Side-chain substitutions in a nanobody against a Bacillus PPC domain

The target was a PPC domain-containing protein from the Bacillus cereus group, possibly a single domain of it: MRGSLLGDDSLDVYKFTVAEPRNLHIAVQNENKIGMTWVLHHESDLQQYVAYGKEQGDSIIESYQAKPGTYYLYVYKYTNQNGTYQLSIN

The starting binder was a nanobody (VHH): QLQLVESGGGLVQPGGSLRLSCEASGFTFEFLVMYWYRQAPGKQRELVAFISLAGRTGYADSVKGRFTISRDNAKNTVYLQMNSLRPEDTAIYYCVTKVVIRGRLVEYWGKGTPVTVSS

Structure prediction before any mutation:
């Protein structure tokens, strides 16, 4: 998946469901080297992150042992830079 | 509730140094991107420095080489080491963060700590 964070578009939201317990591998490729990150919420608490991305070069990556339910992945910029990214959830 | 408390401001002579601190509570500190902003009288607020979750830092051009942002996750604290201070650094300095709360990106600001650089 490809996304963008441009001007006032500071936050992209991705919703998905996990049916069975599994390991999720979430990766964001920071194509323009901007100040960006991602955080993951489970439907049971939308005020706490259950995971967040760790930087490895231009990649922002984490694996998470996911329980069943609906998840919200938030990709956001923490600077005023503009850029694009590639997202994978495996 | 997330709270940010700045300290370490004061009066200092040109060429002097100060270290500002900001202690955060009410959120897991290692998840926070931390910022320092400043506002001089009659001027707009400006970003001074940031430090990301992973420790990536950035600075305004006016402070590069003089100011250093750092964090100590064990103490839930972000610091701004200010060296070679100039009168134009006189401002209220604010600790700031952004978090996702209920699907929204929310900004939190401390009350600020004043810094005066004068003879």
């Amino acid at each position: 998946m490809r996304g963008s964070l441009l001007g006032d578009d500071s936050l992209d939201v991705y919703k998905f469901t996990v049916a069975e317990p599994r390991n999720l591998h979430i990766a964001v490729q920071n194509e323009n080297k901007i100040g960006m990150t991602w955080v993951l919420h489970h439907e049971s608490d939308l005020q706490q992150y259950v995971a967040y991305g760790k930087e490895q070069g231009d990649s922002i990556i984490e694996s998470y042992q996911a329980k069943p339910g609906t998840y919200y992945l938030y990709v956001y910029k923490y600077t005023n830079q503009n850029g694009t990214y590639q997202l994978s959830i495996n | 509730q997330l709270q940010l408390v700045e300290s370490g401001g004061g009066l200092v002579q040109p060429g002097g140094s100060l270290r500002l601190s900001c202690e955060a509570s009410g959120f897991t500190f290692e998840f926070l991107v931390m910022y320092w902003y400043r506002q001089a009288p009659g001027k707009q607020r400006e970003l001074v420095a940031f430090i990301s979750l992973a420790g990536r830092t950035g600075y305004a051009d006016s402070v590069k080489g003089r100011f250093t942002i750092s964090r100590d996750n064990a103490k839930n604290t972000v610091y701004l080491q200010m060296n070679s201070l100039r009168p134009e650094d006189t401002a209220i300095y604010y600790c700031v963060t952004k978090v996702v709360i209920r699907g929204r990106l929310v900004e939190y600001w401390g009350k600020g700590t004043p810094v005066t650089v004068s003879s």

The site consisted of target strands and loops rich in tyrosine, notably Tyr49, Tyr52, Tyr74, Tyr76 and Tyr78, along with the acidic Glu55. Tyrosine offers both a broad ring for packing and a hydroxyl for hydrogen bonding. Residues are numbered sequentially along each chain, not by an antibody scheme.

All structures and outcomes came from predicting complexes and scoring their interfaces, and none was measured. Each mutant was built on and compared with the best design up to that point, called the template.

1. F31V, in CDR1, left the design about level with the template by the score. Phe31 had rested against target Tyr49 and Tyr52, whereas Val31 met Leu11 and Tyr76 in a different binding pose. The tie therefore did not show that valine could do the ring's job, and Phe31 stayed.

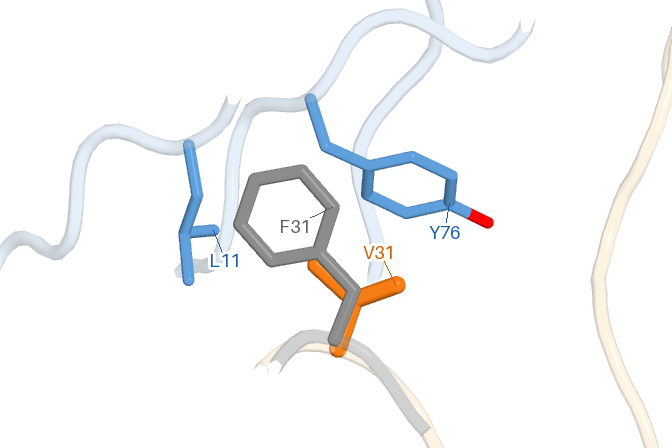
F31V near target Leu11 and Tyr76, with the old binder laid onto the new pose (old side chain gray, new one orange, target residues blue). Only one of the repeated predictions is pictured each time, with dashes for its possible hydrogen bonds; the discussion ignores those that don't recur across predictions.

2. L105N, in CDR3, was expected to give a weaker binder. Leu105 had lain against target Tyr76, and the mutant could not be placed reliably on the target. Asparagine is close to leucine in size but polar, so it probably made a poorer partner for the ring.

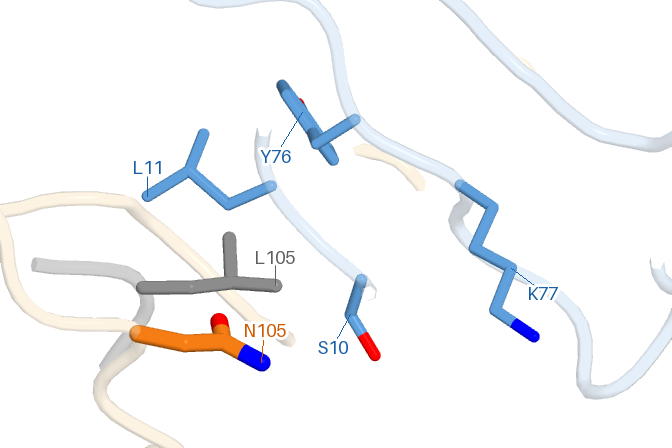
L105N laid onto the earlier pose, beside target Ser10, Leu11, Tyr76 and Lys77.

3. V100L+I101R, both in CDR3, made little difference to the score and was not kept. Val100 had contacted target Val39, Tyr74 and Tyr76, with a backbone hydrogen bond to Tyr49. Leu100 lost that bond and lay against Leu11, Tyr49 and Tyr74. Arg101 hydrogen-bonded to target Gln47, which Ile101 had only grazed, so gains and losses may have cancelled.

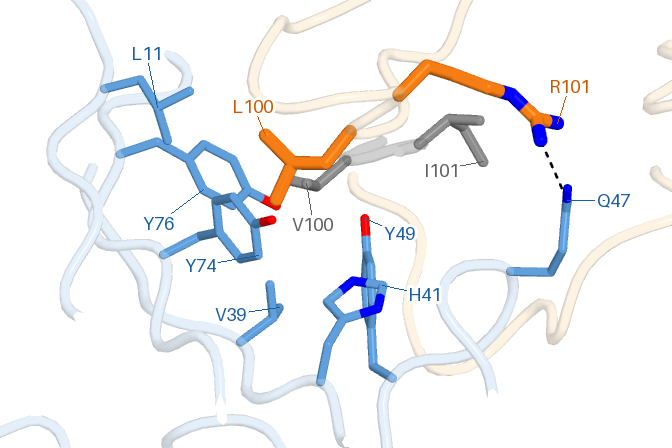
V100L+I101R among target Leu11, Gln47, Tyr49, Tyr74 and Tyr76.

4. V100M was inferior by the score. No dependable pose emerged to show what became of valine's contacts with target Val39, Tyr74 and Tyr76. A long, flexible methionine may have suited this spot less well than a compact side chain.

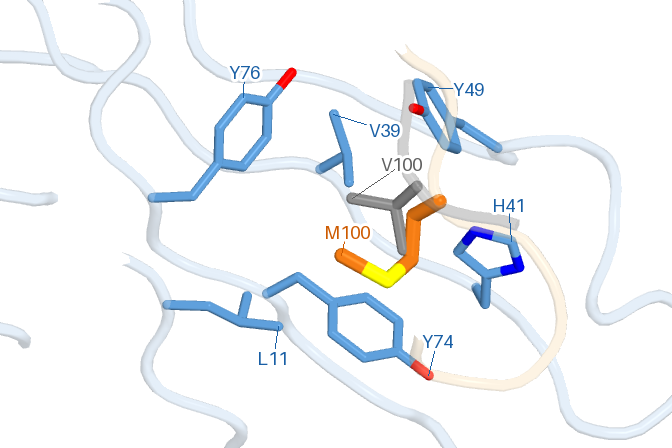
V100M with target Val39, Tyr49, Tyr74 and Tyr76.

5. With S52F+R102V, the nanobody was expected to be a weaker binder. Ser52 in CDR2 had touched target Tyr78, and Arg102 in CDR3 had made a backbone-to-backbone hydrogen bond with target Leu46. The mutant's placement was uncertain. Crowding by phenylalanine or a change in CDR3 shape were both plausible, but neither substitution was tested alone.

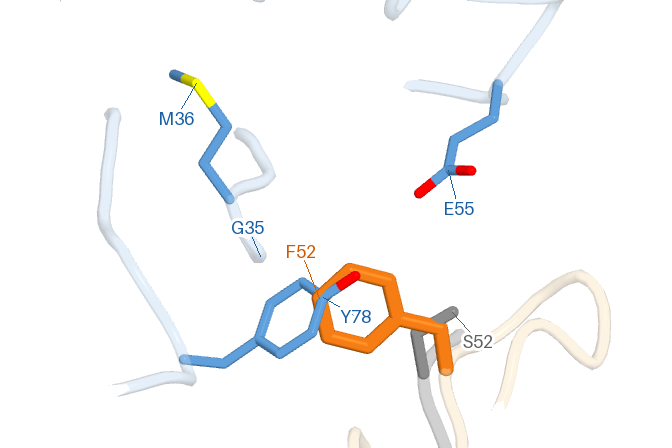
S52F laid onto the earlier pose, near target Gly35, Met36, Glu55 and Tyr78.

6. T28N, in CDR1, was superior by the score and became the template. Thr28 had made no consistent contact, while Asn28 lightly brushed target Gln48. The neighbouring binder residue, Phe27, also gained packing against target Gln47, suggesting that the benefit came partly from how the loop settled.

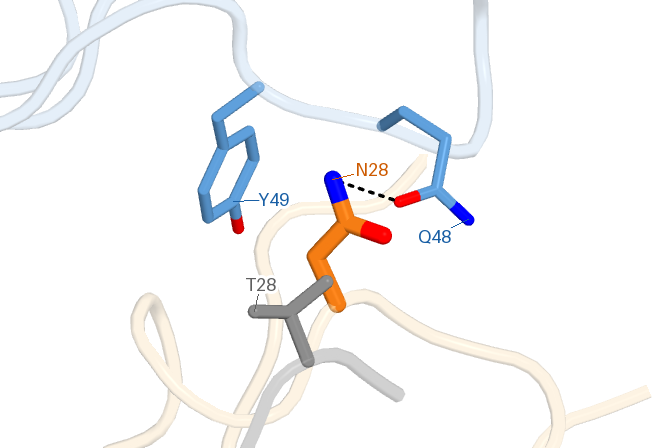
T28N beside target Gln48 and Tyr49.

7. V100I was expected to bind about as well as the template, so valine remained. Isoleucine preserved the backbone hydrogen bond to target Tyr49 and the contacts with Tyr74 and Tyr76, and added packing against Leu11, His41 and Tyr49. Touching more of the target did not by itself improve the design.

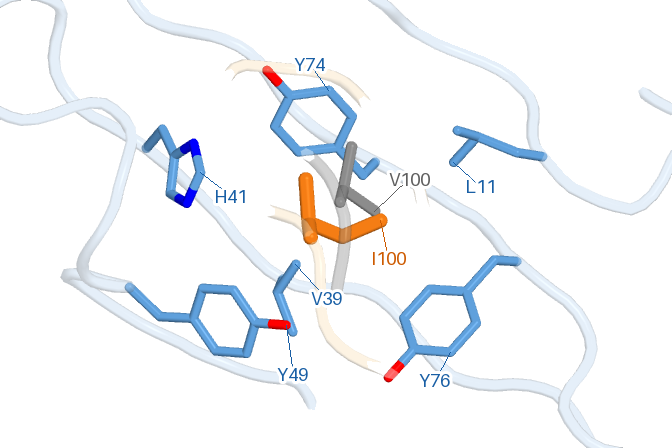
V100I among target Leu11, His41, Tyr49, Tyr74 and Tyr76.

8. E30R+V100I was inferior to the template by the score. In CDR1, Arg30 merely skimmed target Tyr52, as Glu30 had. Ile100 kept the bond to target Tyr49 but no longer reached Tyr76, and binder Arg56 lost a hydrogen bond to the backbone of target Ile34. Since V100I alone had been neutral, E30R was the likely cause, by itself or in combination.

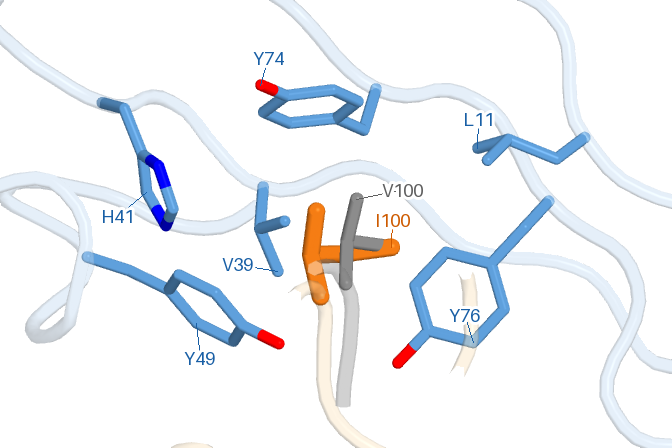
V100I in the double mutant, with target Leu11, Tyr49, Tyr74 and Tyr76.

9. L53M, in CDR2, was expected to make a stronger binder and was carried forward. Both side chains lay against target Thr37 and Tyr52, so new partners did not explain the gain. Unbranched methionine, with its polarizable sulfur, may have fitted the same surface more closely.

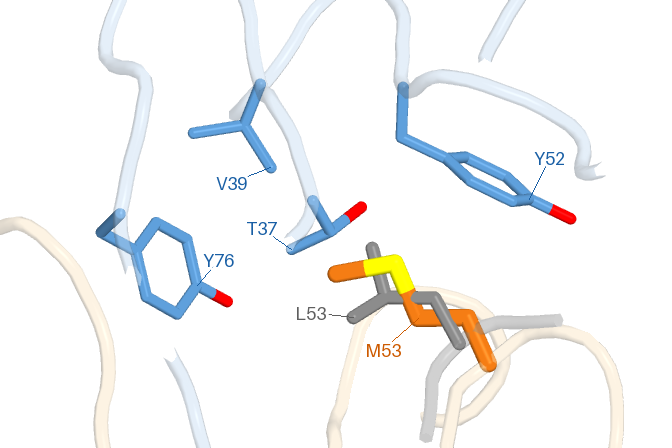
L53M with target Thr37, Val39, Tyr52 and Tyr76.

10. V33L+I101Y scored on a par with the template and was set aside. In CDR1, Leu33 retained valine's contact with target Tyr78 and extended to Tyr76, while Tyr101 leaned on target Gln47 as isoleucine had. Binder Val100 regained target Val39, but binder Tyr35 lost its packing against Tyr78, in what was perhaps an even trade.

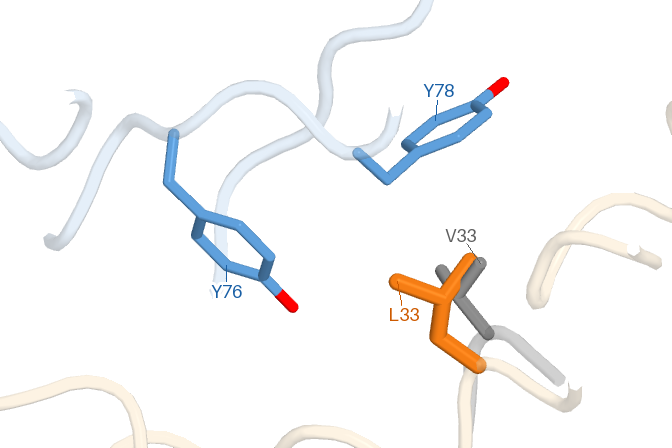
V33L beside target Tyr76 and Tyr78.

11. I101R was superior by the score and entered the template. Ile101 had packed against target Gln47, yet Arg101 made only glancing contact with Leu46 and Gln47, so the contacts did not account for the result. A charged side chain may have been better suited to a partly exposed position. In mutant 3, V100L or the earlier template could have masked this benefit.

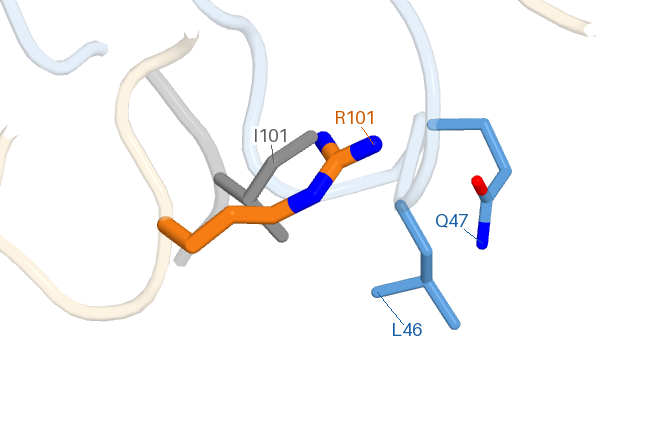
I101R near target Leu46 and Gln47.

12. The F31V+R56H mutant was expected to be a weaker binder. Phe31 had covered target Tyr49, Val50 and Tyr52, and Arg56 in CDR2 had formed a salt bridge with target Glu55 and a hydrogen bond to Tyr78. The nanobody now sat differently, with Val31 on target Ser10 and Tyr76, and His56 on Leu46 and Tyr72. Both mutants carrying F31V changed pose, suggesting that the phenyl ring helped set the orientation.

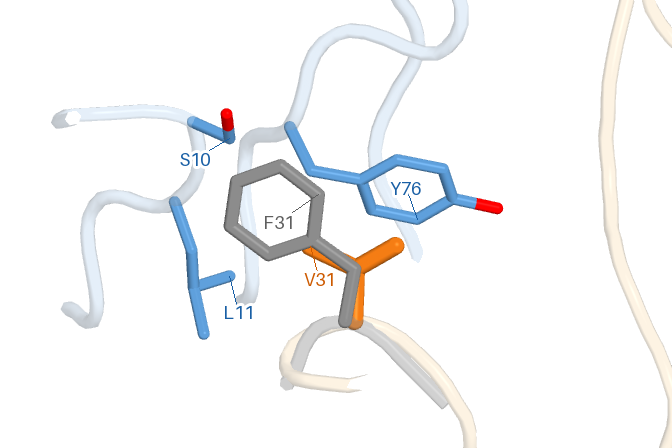
F31V near target Ser10, Leu11 and Tyr76, with the old binder laid onto the new pose.

13. R56K+L105N was far inferior by the score. Lys56 kept the positive charge but scarcely reached target Glu55 and Tyr78, losing arginine's salt bridge and hydrogen bond. Asn105 exchanged leucine's packing against target Asp9 and Tyr76 for a hydrogen bond to the Asp9 backbone. L105N had already been unfavorable alone, and losing arginine's longer reach and forked guanidinium group probably added to the cost.

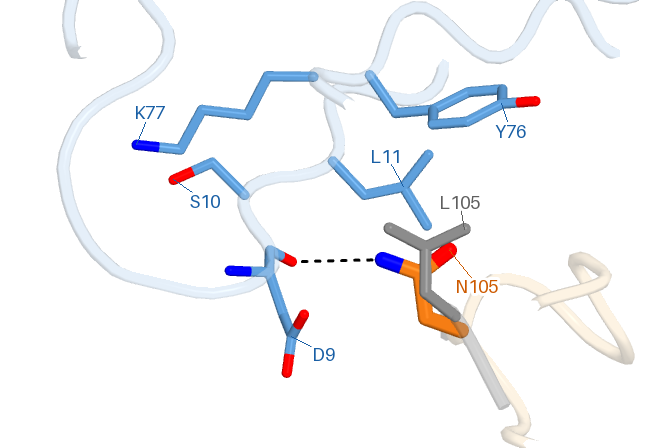
L105N with target Asp9, Ser10, Leu11, Tyr76 and Lys77.

14. E30K was expected to yield a weaker binder. Glu30 packed against target Tyr52 in this template, whereas Lys30 hardly met the ring. Together with mutant 8, this suggested that positive charge was unwelcome at position 30, although no charged partner appeared among its contacts.

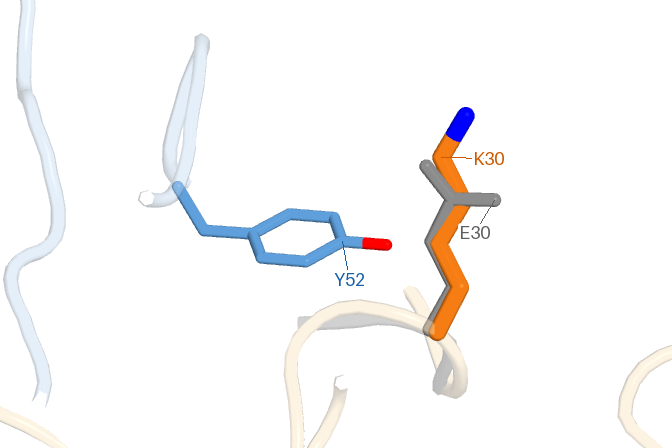
E30K beside target Tyr52.

15. By the score, V33I was inferior to the template. Ile33 kept valine's contact with target Tyr78 and added Tyr76, just as Leu33 had in the neutral mutant 10, so the contacts left the decline unexplained. Extra bulk on a rigid, β-branched side chain may have been harder to accommodate, though leucine was never tested alone.

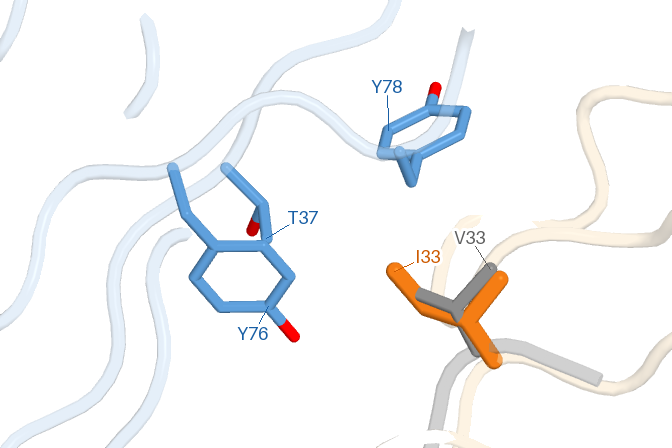
V33I with target Thr37, Tyr76 and Tyr78.

16. A54N+V100P was expected to be a stronger binder, and both substitutions were kept. In CDR2, Ala54 had simply touched target Glu55, while Asn54 packed against Lys54 and Glu55 and hydrogen-bonded to the backbone of Gly53 and Glu55. Pro100 retained valine's contacts with target Leu11 and Tyr74 and its backbone bond to Tyr49, and added packing against Tyr49 and Tyr76. Binder Phe31 also gained target Ala51. The new hydrogen bonds and a stiffer CDR3 could each have helped, but their shares could not be separated.

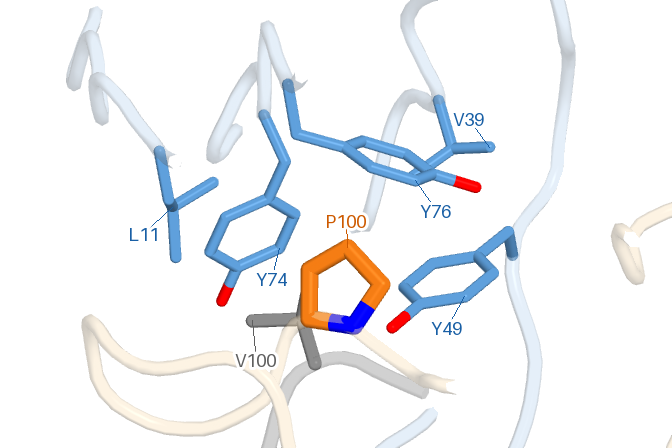
V100P among target Leu11, Val39, Tyr49, Tyr74 and Tyr76.

The best design overall carried T28N+L53M+A54N+V100P+I101R. It was far superior to the start by the score, and its interface was predicted with confidence.

Its sequence was: QLQLVESGGGLVQPGGSLRLSCEASGFNFEFLVMYWYRQAPGKQRELVAFISMNGRTGYADSVKGRFTISRDNAKNTVYLQMNSLRPEDTAIYYCVTKVPRRGRLVEYWGKGTPVTVSS

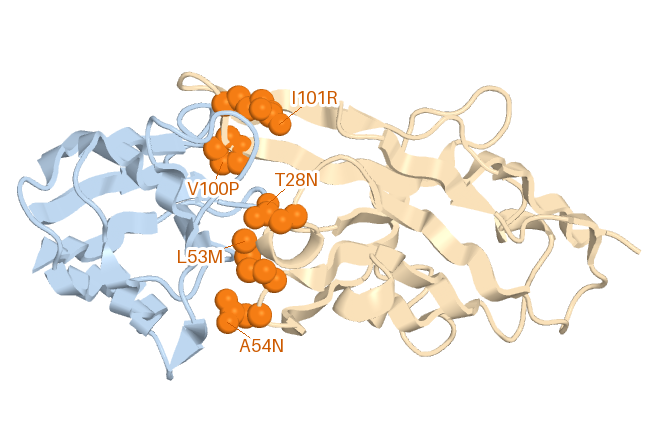
The whole final complex, with the target pale blue, the binder pale orange and the side chains that differ from the start as orange spheres.

Against this target, the predictions favored a binder that covered the tyrosines with well-fitted nonpolar side chains. Binder Phe27 and Phe31 lay against target Tyr49, and Phe31 and a flexible Met53 against Tyr52. Binder Val33, Phe50 and Ser52 surrounded target Tyr78, whose backbone was hydrogen-bonded by binder Tyr35. In CDR3, Val99, a compact Pro100 and a hydrophobic Leu105 together covered target Leu11, Tyr49, Tyr74 and Tyr76.

Polar residues were favored at particular places: Arg56 for the salt bridge to target Glu55, Asn54 (tested only with Pro100) for the nearby backbone, and Asn28 and Arg101 beside the target loop from Leu46 to Gln48. The predictions argued against asparagine at binder position 105, methionine at 100, isoleucine at 33 and positive charge at 30. Replacing Arg56, or Ser52 together with Arg102, was also disfavored, though only in double mutants, and valine at 31 put the pose at risk.